# Side-chain requirements of a minibinder against a Holliday junction resolvase

The starting design was a 63-residue minibinder that laid two helices against a Holliday junction resolvase from Acetobacteraceae. All structures and outcomes described here were computed from predicted models of the interface, and none was measured.

Target sequence: MVIPGPAKGKGRPRFGGGRVFTDKSTQIAEAWIKHCAINQVGHLNLDGPVSVEMIIDIMPAPSWSKKKREAALAGGLHATGKPDVDNVSKTVLDALNGILWRDDAQVCDLHVRRRYAPVSQTLMVVTPL

Starting design: QSMTERILRSIREFKQILERELREEEQKGGSEQVREDIRAYLEALRINEEMRVTWEETYRAEQ

Predicted structure:
């Protein structure tokens, strides 16, 4: 399945009025991940162990030269930096609880990589084991 | 219905959800930060939609 848009890590929790709050941008990102999953694959509710492959596509910055952009898209540059791969994967897996699986603890294999691509998105393949 | 068409439909549907939330936040006089977060996400989705449509048009022209 595909989650369009730039990858988002979780914002830190906040407290107010004796409650824990998640910032709005994180709430929107989580709702978007759920929306994509429901519309593309539905409520799978997989039982048992699951393997996940994830590719985080990073669109090159608009300020880059055409030569640098083309080299990045051809695989000549490794996509390093923010958002952290582990933070993105945690956000995505948590958001899919109750949709693809009951609990992301069912994920026993996780393979995540980043690359430059023409559009920002997160690709994932979910395989019941 | 191609995967690209399903992706574009999801983007458009979620933009409508966010546009409704933005109107509701404006009507209740809510936080400017909340409104800015909604607008930023709408802009991110708008850019993604445009880039996907541009890529799709290039592919069709080459067929």
């Amino acid at each position: 399945m595909v989650i369009p848009g730039p990858a988002k890590g979780k914002g830190r929790p906040r407290f107010g009025g004796g409650r824990v709050f998640t910032d709005k941008s994180t709430q929107i990102a989580e709702a978007w991940i759920k929306h994509c999953a429901i519309n593309q694959v539905g409520h799978l509710n997989l039982d048992g162990p699951v393997s996940v492959e994830m590719i985080i596509d990073i669109m090159p910055a608009p300020s880059w030269s055409k030569k640098k952009r083309e080299a990045a898209l051809a695989g000549g540059l490794h996509a390093t930096g923010k958002p952290d791969v582990d933070n993105v994967s945690k956000t995505v897996l948590d958001a899919l609880n109750g949709i693809l699986w009951r609990d992301d603890a069912q994920v026993c294999d996780l393979h995540v990589r980043r690359r430059y691509a023409p559009v920002s998105q997160t690709l994932m393949v979910v395989t019941p084991l | 219905q191609s995967m690209t068409e399903r992706i574009l439909r999801s983007i458009r549907e979620f933009k409508q959800i966010l546009e409704r939330e933005l109107r509701e936040e404006e009507q209740k006089g809510g936080s400017e930060q909340v409104r800015e977060d909604i607008r930023a996400y709408l802009e991110a989705l708008r850019i993604n939609e445009e880039m996907r449509v541009t890529w799709e048009e290039t592919y069709r022209a080459e067929q």

The binder's Ser10, Ile11, Phe14 and Leu18 on the first helix, with Tyr41 and Leu45 on the second, covered the target helix bearing Ile28, Trp32 and His35. To one side, binder Glu21 formed a salt bridge with target Lys24. To the other, binder Asn48 and Arg52 reached the target's strands and loops around Pro4, Ser120 and Gln121.

## The target loops and the interface rim

The first candidate carried methionine in place of Tyr41, glutamine in place of Asn48 and tyrosine in place of Met51. It ranked about the same as the starting design, which remained the parent sequence, the basis for further mutation. Met41 kept the tyrosine's contacts with target Ile28 and Trp32 but not Ala29. Gln48 preserved a hydrogen bond to the backbone of target Ser120 and added Gly5, while position 51 moved from target Met59 to Val119. Gains and losses may have cancelled.

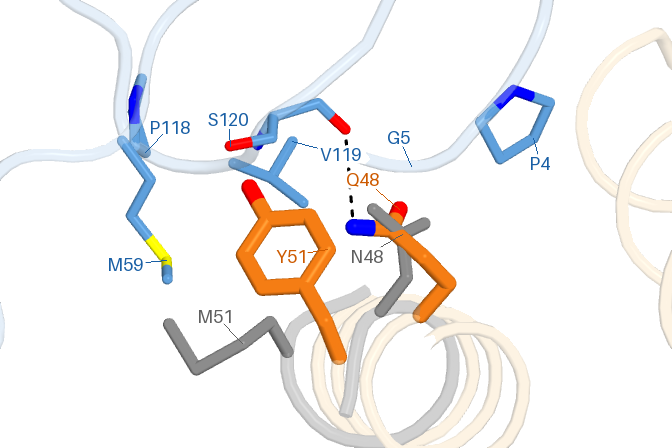
Glutamine in place of Asn48 and tyrosine in place of Met51 (old side chains gray, new orange), with target Pro4, Gly5, Val119 and Ser120 in blue. The close-ups each come from a single predicted structure, whose polar contacts are dashed; the text counts only contacts that most of the models share.

Isoleucine in place of Arg6, aspartate in place of Val34 and tyrosine in place of Met51 gave a better predicted binder, which became the parent sequence. Ile6 rested against target Gln40, which the arginine had only grazed. Asp34 stayed against target Lys24 and formed a salt bridge with Arg14, bringing negative charge to a basic patch. Tyr51 exchanged target Met59 for Pro118 and Val119, a nonpolar surface suited to an aromatic ring. Any of the three could have contributed.

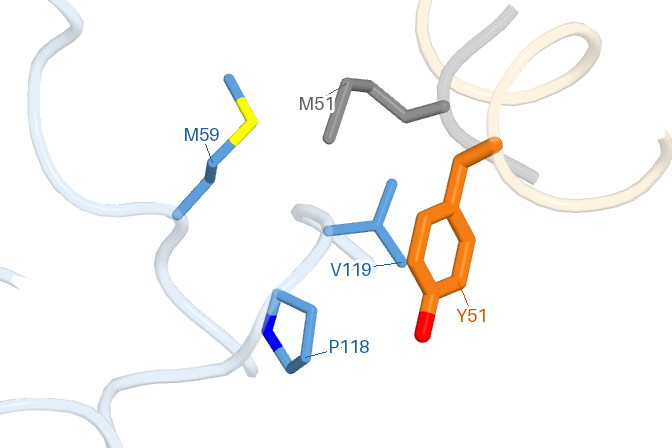
Tyrosine in place of Met51, with target Met59, Pro118 and Val119.

With methionine in place of Ile7 and lysine in place of Arg9, both on the first helix, the next candidate ranked worse and was set aside. Met7 retained target Val2 and added Pro4, whereas Lys9 lost the arginine's marginal contact with target Asn39. These small changes did not clearly explain the decline.

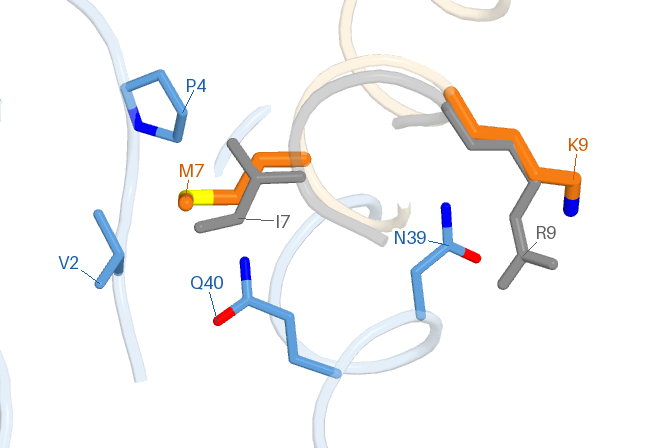
Methionine in place of Ile7 and lysine in place of Arg9, with target Val2, Pro4, Asn39 and Gln40.

Methionine in place of Tyr41 and glutamine in place of Asn48 then returned, alongside glutamate in place of Ile47. This candidate ranked better and became the parent sequence. Met41 again lay on target Ile28 and Trp32, and Gln48 traded target Val119 for Gly5 while holding Pro4 and the Ser120 backbone. Glu47 gave up the isoleucine's contact with target Met59, and the salt bridge from binder Glu21 disappeared. Since Met41 and Gln48 had earlier been part of a neutral combination, the gain may have depended on Glu47 or on the altered background.

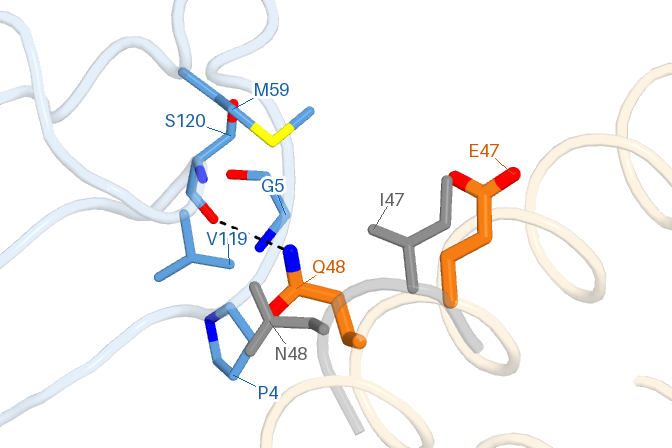
Glutamine in place of Asn48 and glutamate in place of Ile47, with target Pro4, Gly5, Met59 and Ser120.

## The helical face around target Trp32

A candidate with histidine in place of Arg9, proline in place of Ser10 and glutamine in place of Tyr51 ranked far worse. It could not be placed reliably on the target, so its contacts were unknown. In the parent sequence, Ser10 touched target Trp32 and hydrogen-bonded to His35 and Asn39. Proline lacks both a hydroxyl and a backbone amide hydrogen and may have distorted the first helix, although removing the tyrosine ring from target Val119 could also have mattered.

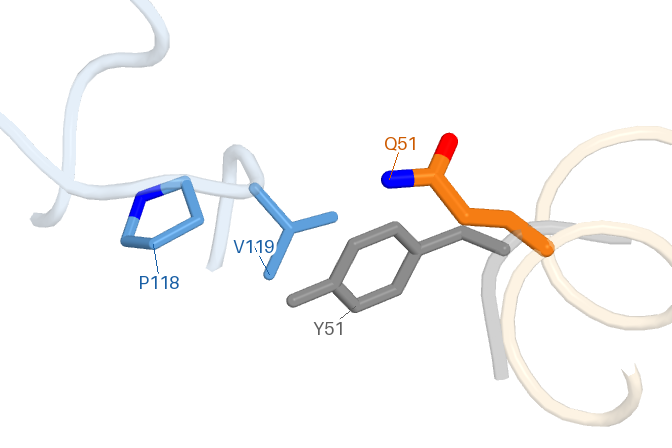
Glutamine in place of Tyr51, overlaid on the parent's pose, with target Pro118 and Val119.

Leucine in place of Ile6, methionine in place of Phe14 and valine in place of Leu45 produced a far poorer predicted binder, with no dependable binding mode. Ile6 had met target Asn39 and Gln40, Phe14 had covered target Ala31, Trp32 and His35, and Leu45 had adjoined the same tryptophan. All three replacements were hydrophobic, which suggested that this surface required particular shapes as well as nonpolar character.

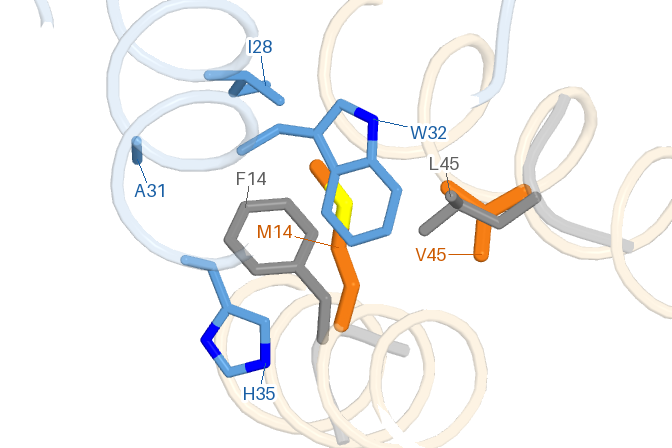
Methionine in place of Phe14 and valine in place of Leu45, overlaid on the parent's pose, with target Ala31, Trp32 and His35.

## The target's amino-terminal strand and the binder's outer surface

Valine in place of Thr4, methionine in place of Ile7 and asparagine in place of Glu36 left the ranking essentially unchanged, and the parent sequence stood. Binder positions 4 and 36 had no stable target contact before or after. The longer Met7 reached target Pro4 as well as Val2, without evident benefit.

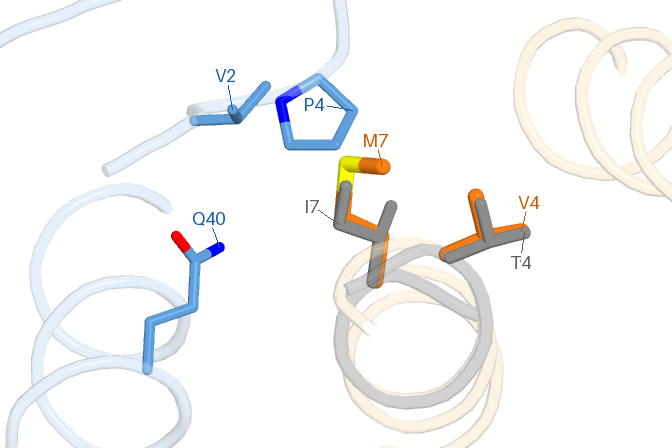
Methionine in place of Ile7 and valine in place of Thr4, with target Val2, Pro4 and Gln40.

When methionine in place of Ile7 was combined with glutamate in place of Trp55 and leucine in place of Glu62, the candidate ranked level with the parent sequence and was not kept. Met7 made the same two contacts. Positions 55 and 62, late in the binder's second helix, did not engage the target, which probably explained their tolerance of such different chemistry.

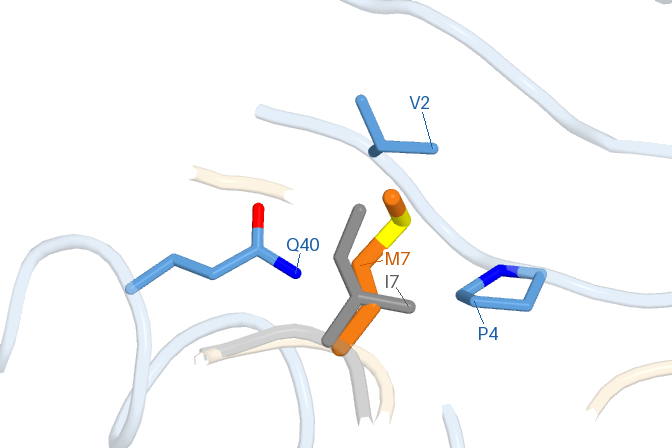
Methionine in place of Ile7, with target Val2, Pro4 and Gln40.

Another candidate joined methionine in place of Ile7 to arginine in place of Glu19 and alanine in place of Glu57. It ranked about the same and was not carried forward. Met7 again added target Pro4, the other two positions stayed off the interface, and binder Ser10 lost its backbone hydrogen bond to target His35. The repeated tolerance of Met7 pointed to Lys9 as the likelier cause of the earlier decline, though the parent sequence had since changed.

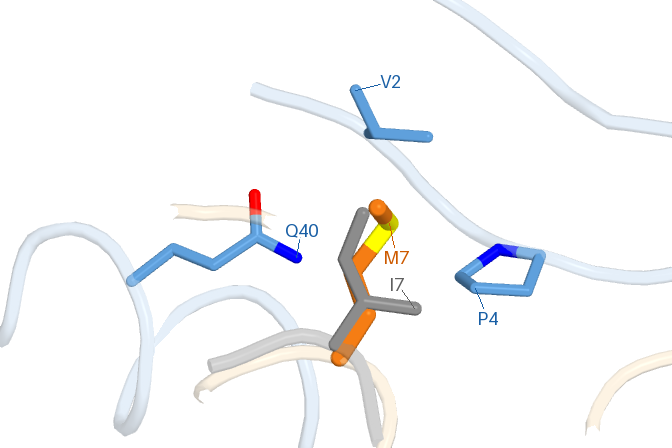
Methionine in place of Ile7, shown with the target's Val2, Pro4 and Gln40.

Pairing valine in place of Thr4 with glutamate in place of Trp55 made no appreciable difference to the ranking, and neither was retained. Neither the old nor the new side chains held a steady contact with the target, consistent with the earlier candidates containing them.

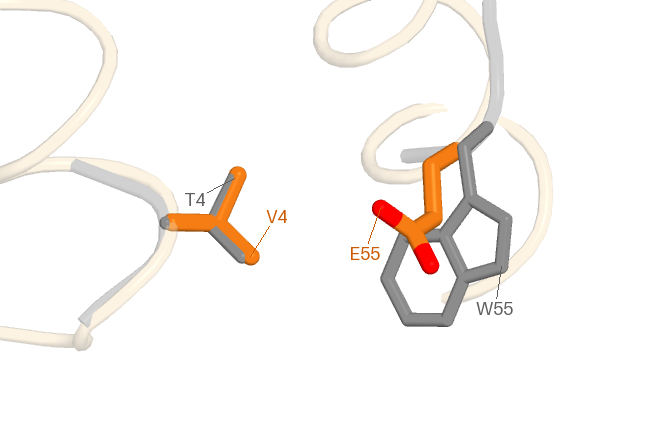
Valine in place of Thr4 and glutamate in place of Trp55, with no target residue near enough to draw.

## The central patch and its flanks

Leucine in place of Ile11, glutamate in place of Ile17 and glutamine in place of Met41 yielded a candidate that ranked far worse. Leu11 still touched target Trp32, but Gln41 lost that ring and kept only target Ile28. Glu17 gave up a faint contact with target His35, from which binder Glu13 also disengaged. Placing polar groups beside a largely nonpolar patch was a plausible cause, although no single mutation was isolated.

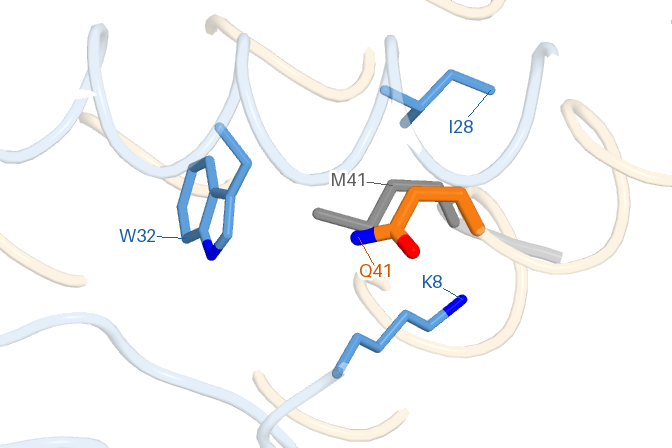
Glutamine in place of Met41, with target Lys8, Ile28 and Trp32.

The candidate bearing histidine in place of Ser10 and tyrosine in place of Arg52 was a far poorer predicted binder, and its position on the target was uncertain. Histidine may have been too bulky for the space that serine occupied among target Trp32, His35 and Asn39. Tyrosine might equally have failed to reproduce the flexible arginine's contact with target Pro4 and hydrogen bond to Gln121.

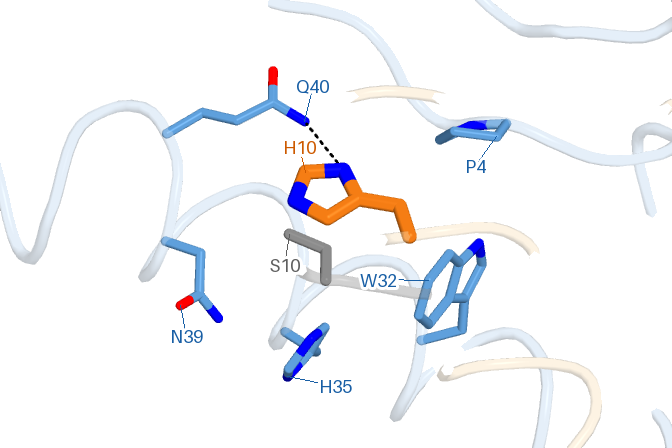
Histidine in place of Ser10, with target Trp32, His35 and Asn39.

With tyrosine in place of Phe14, glutamate in place of Leu18 and glycine in place of Met41, the design ranked far worse, and no trustworthy complex emerged. Leu18 and Met41 had both covered target Ile28, so a charge at one and no side chain at the other probably stripped away hydrophobic packing. Glycine also tends to destabilize helices, and the added hydroxyl of Tyr14 may have fitted poorly against the target helix.

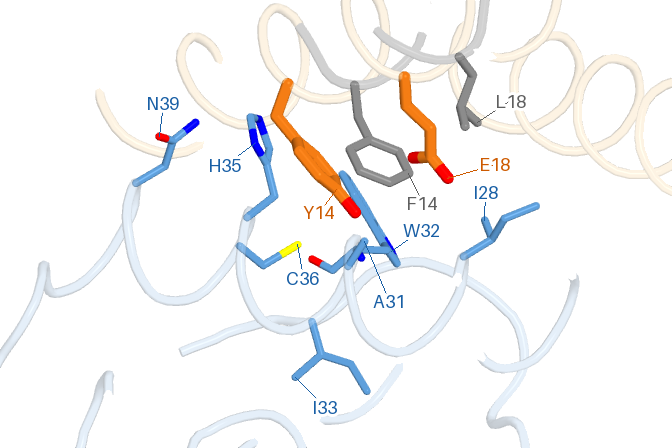
Tyrosine in place of Phe14 and glutamate in place of Leu18, overlaid on the parent's pose, with target Ile28, Ala31, Trp32 and His35.

Arginine in place of Thr54, together with glutamate in place of Trp55, ranked better, and both entered the parent sequence. Neither position had a stable target contact before or after, although the distant salt bridge between binder Glu21 and target Lys24 reappeared. Glu55 had occurred in two neutral candidates, which implicated Arg54 or the pairing. Local contacts did not explain the gain, but arginine favors helices more than threonine does and may have steadied the second helix.

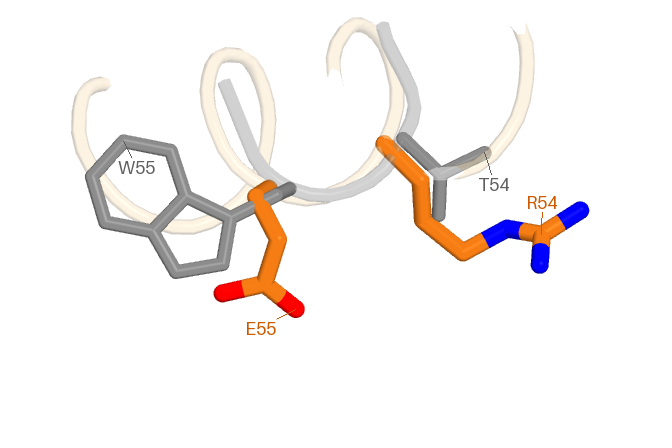
Arginine in place of Thr54 and glutamate in place of Trp55, with no target residue near enough to draw.

Valine in place of Asp34, asparagine in place of Gln48 and methionine in place of Tyr51 restored three starting residues, and the candidate ranked far worse. Val34 touched target Thr22 and Lys24 but offered no complementary charge. The shorter Asn48 lost target Gly5 and hydrogen-bonded to Gln121 instead of the Ser120 backbone, while Met51 kept target Val119 but lost Pro118. The three parent residues thus appeared to matter as a group, despite new contacts forming elsewhere.

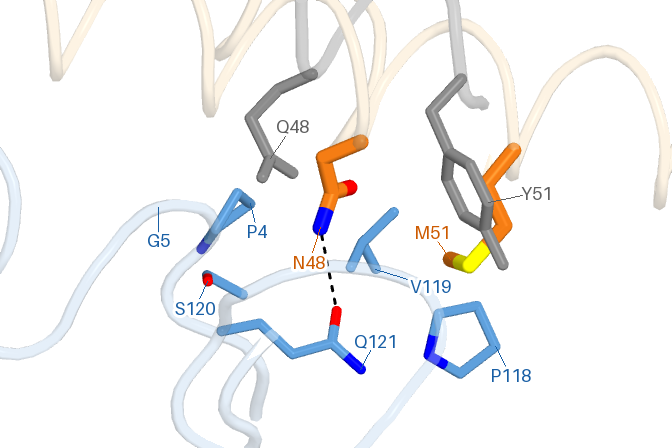
Asparagine in place of Gln48 and methionine in place of Tyr51, with target Gly5, Pro118, Val119, Ser120 and Gln121.

Valine in place of Ile11, lysine in place of Glu13 and serine in place of Phe14 made a far poorer predicted binder that lacked a well-defined placement, leaving the parent sequence unchanged. The smaller Val11 and Ser14 would be expected to uncover target Trp32. Lys13 reversed the charge of a side chain that had hydrogen-bonded to target His35 and Asn39, so packing and polar contacts probably suffered together.

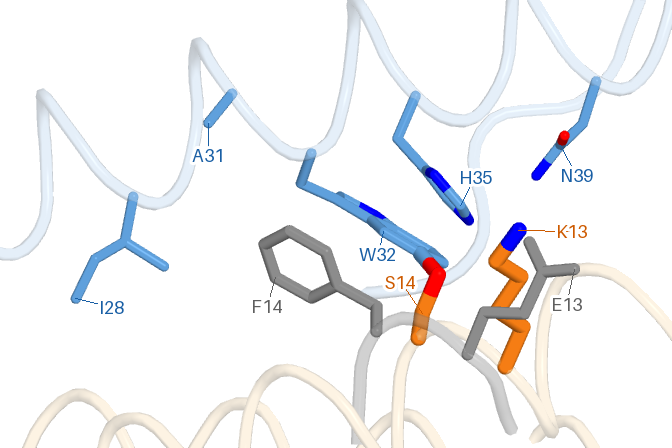
Serine in place of Phe14 and lysine in place of Glu13, with target Ala31, Trp32, His35 and Asn39.

## The interface as a whole

The best design was the candidate that introduced Arg54 and Glu55, having inherited Ile6, Asp34, Met41, Glu47, Gln48 and Tyr51. It ranked far better than the starting design, and its interface was predicted with confidence.

Final design: QSMTEIILRSIREFKQILERELREEEQKGGSEQDREDIRAMLEALREQEEYRVREEETYRAEQ

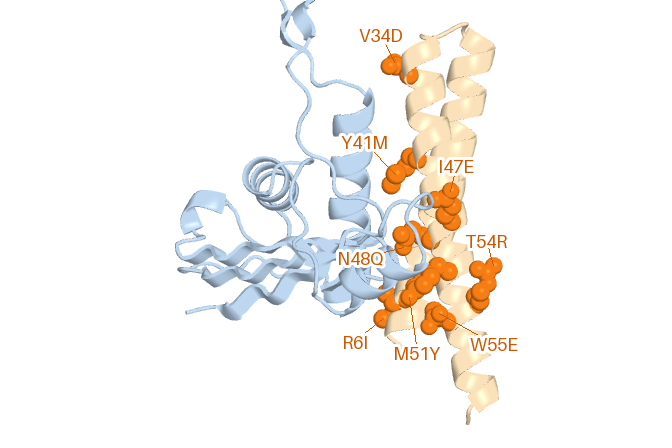
The final complex, with the target pale blue, the binder pale orange and side chains that differ from the start as orange spheres.

The predictions favored a closely fitted hydrophobic core over target Ile28 and Trp32, built from phenylalanine at binder position 14, aliphatic residues at 11, 18 and 45, and methionine at 41, where tyrosine also served. Beside it, they favored a small serine at 10 and glutamate at 13, hydrogen-bonded to target His35 and Asn39. At the target loops, the preferred set was binder Gln48 reaching the Ser120 backbone, an aromatic Tyr51 on Pro118 and Val119, and Arg52 bonded to the adjoining Gln121. Acidic residues at binder positions 21 and 34 complemented target Lys24, and binder Ile6 covered target Asn39 and Gln40.

Because the mutations came in groups, these preferences were firmer for patches than for single positions. The predictions disfavored combinations that put proline or a bulky residue at binder position 10, replaced Phe14, shrank the core or made it polar, or reverted positions 34, 48 and 51 together. Positions away from the target generally tolerated much wider variation.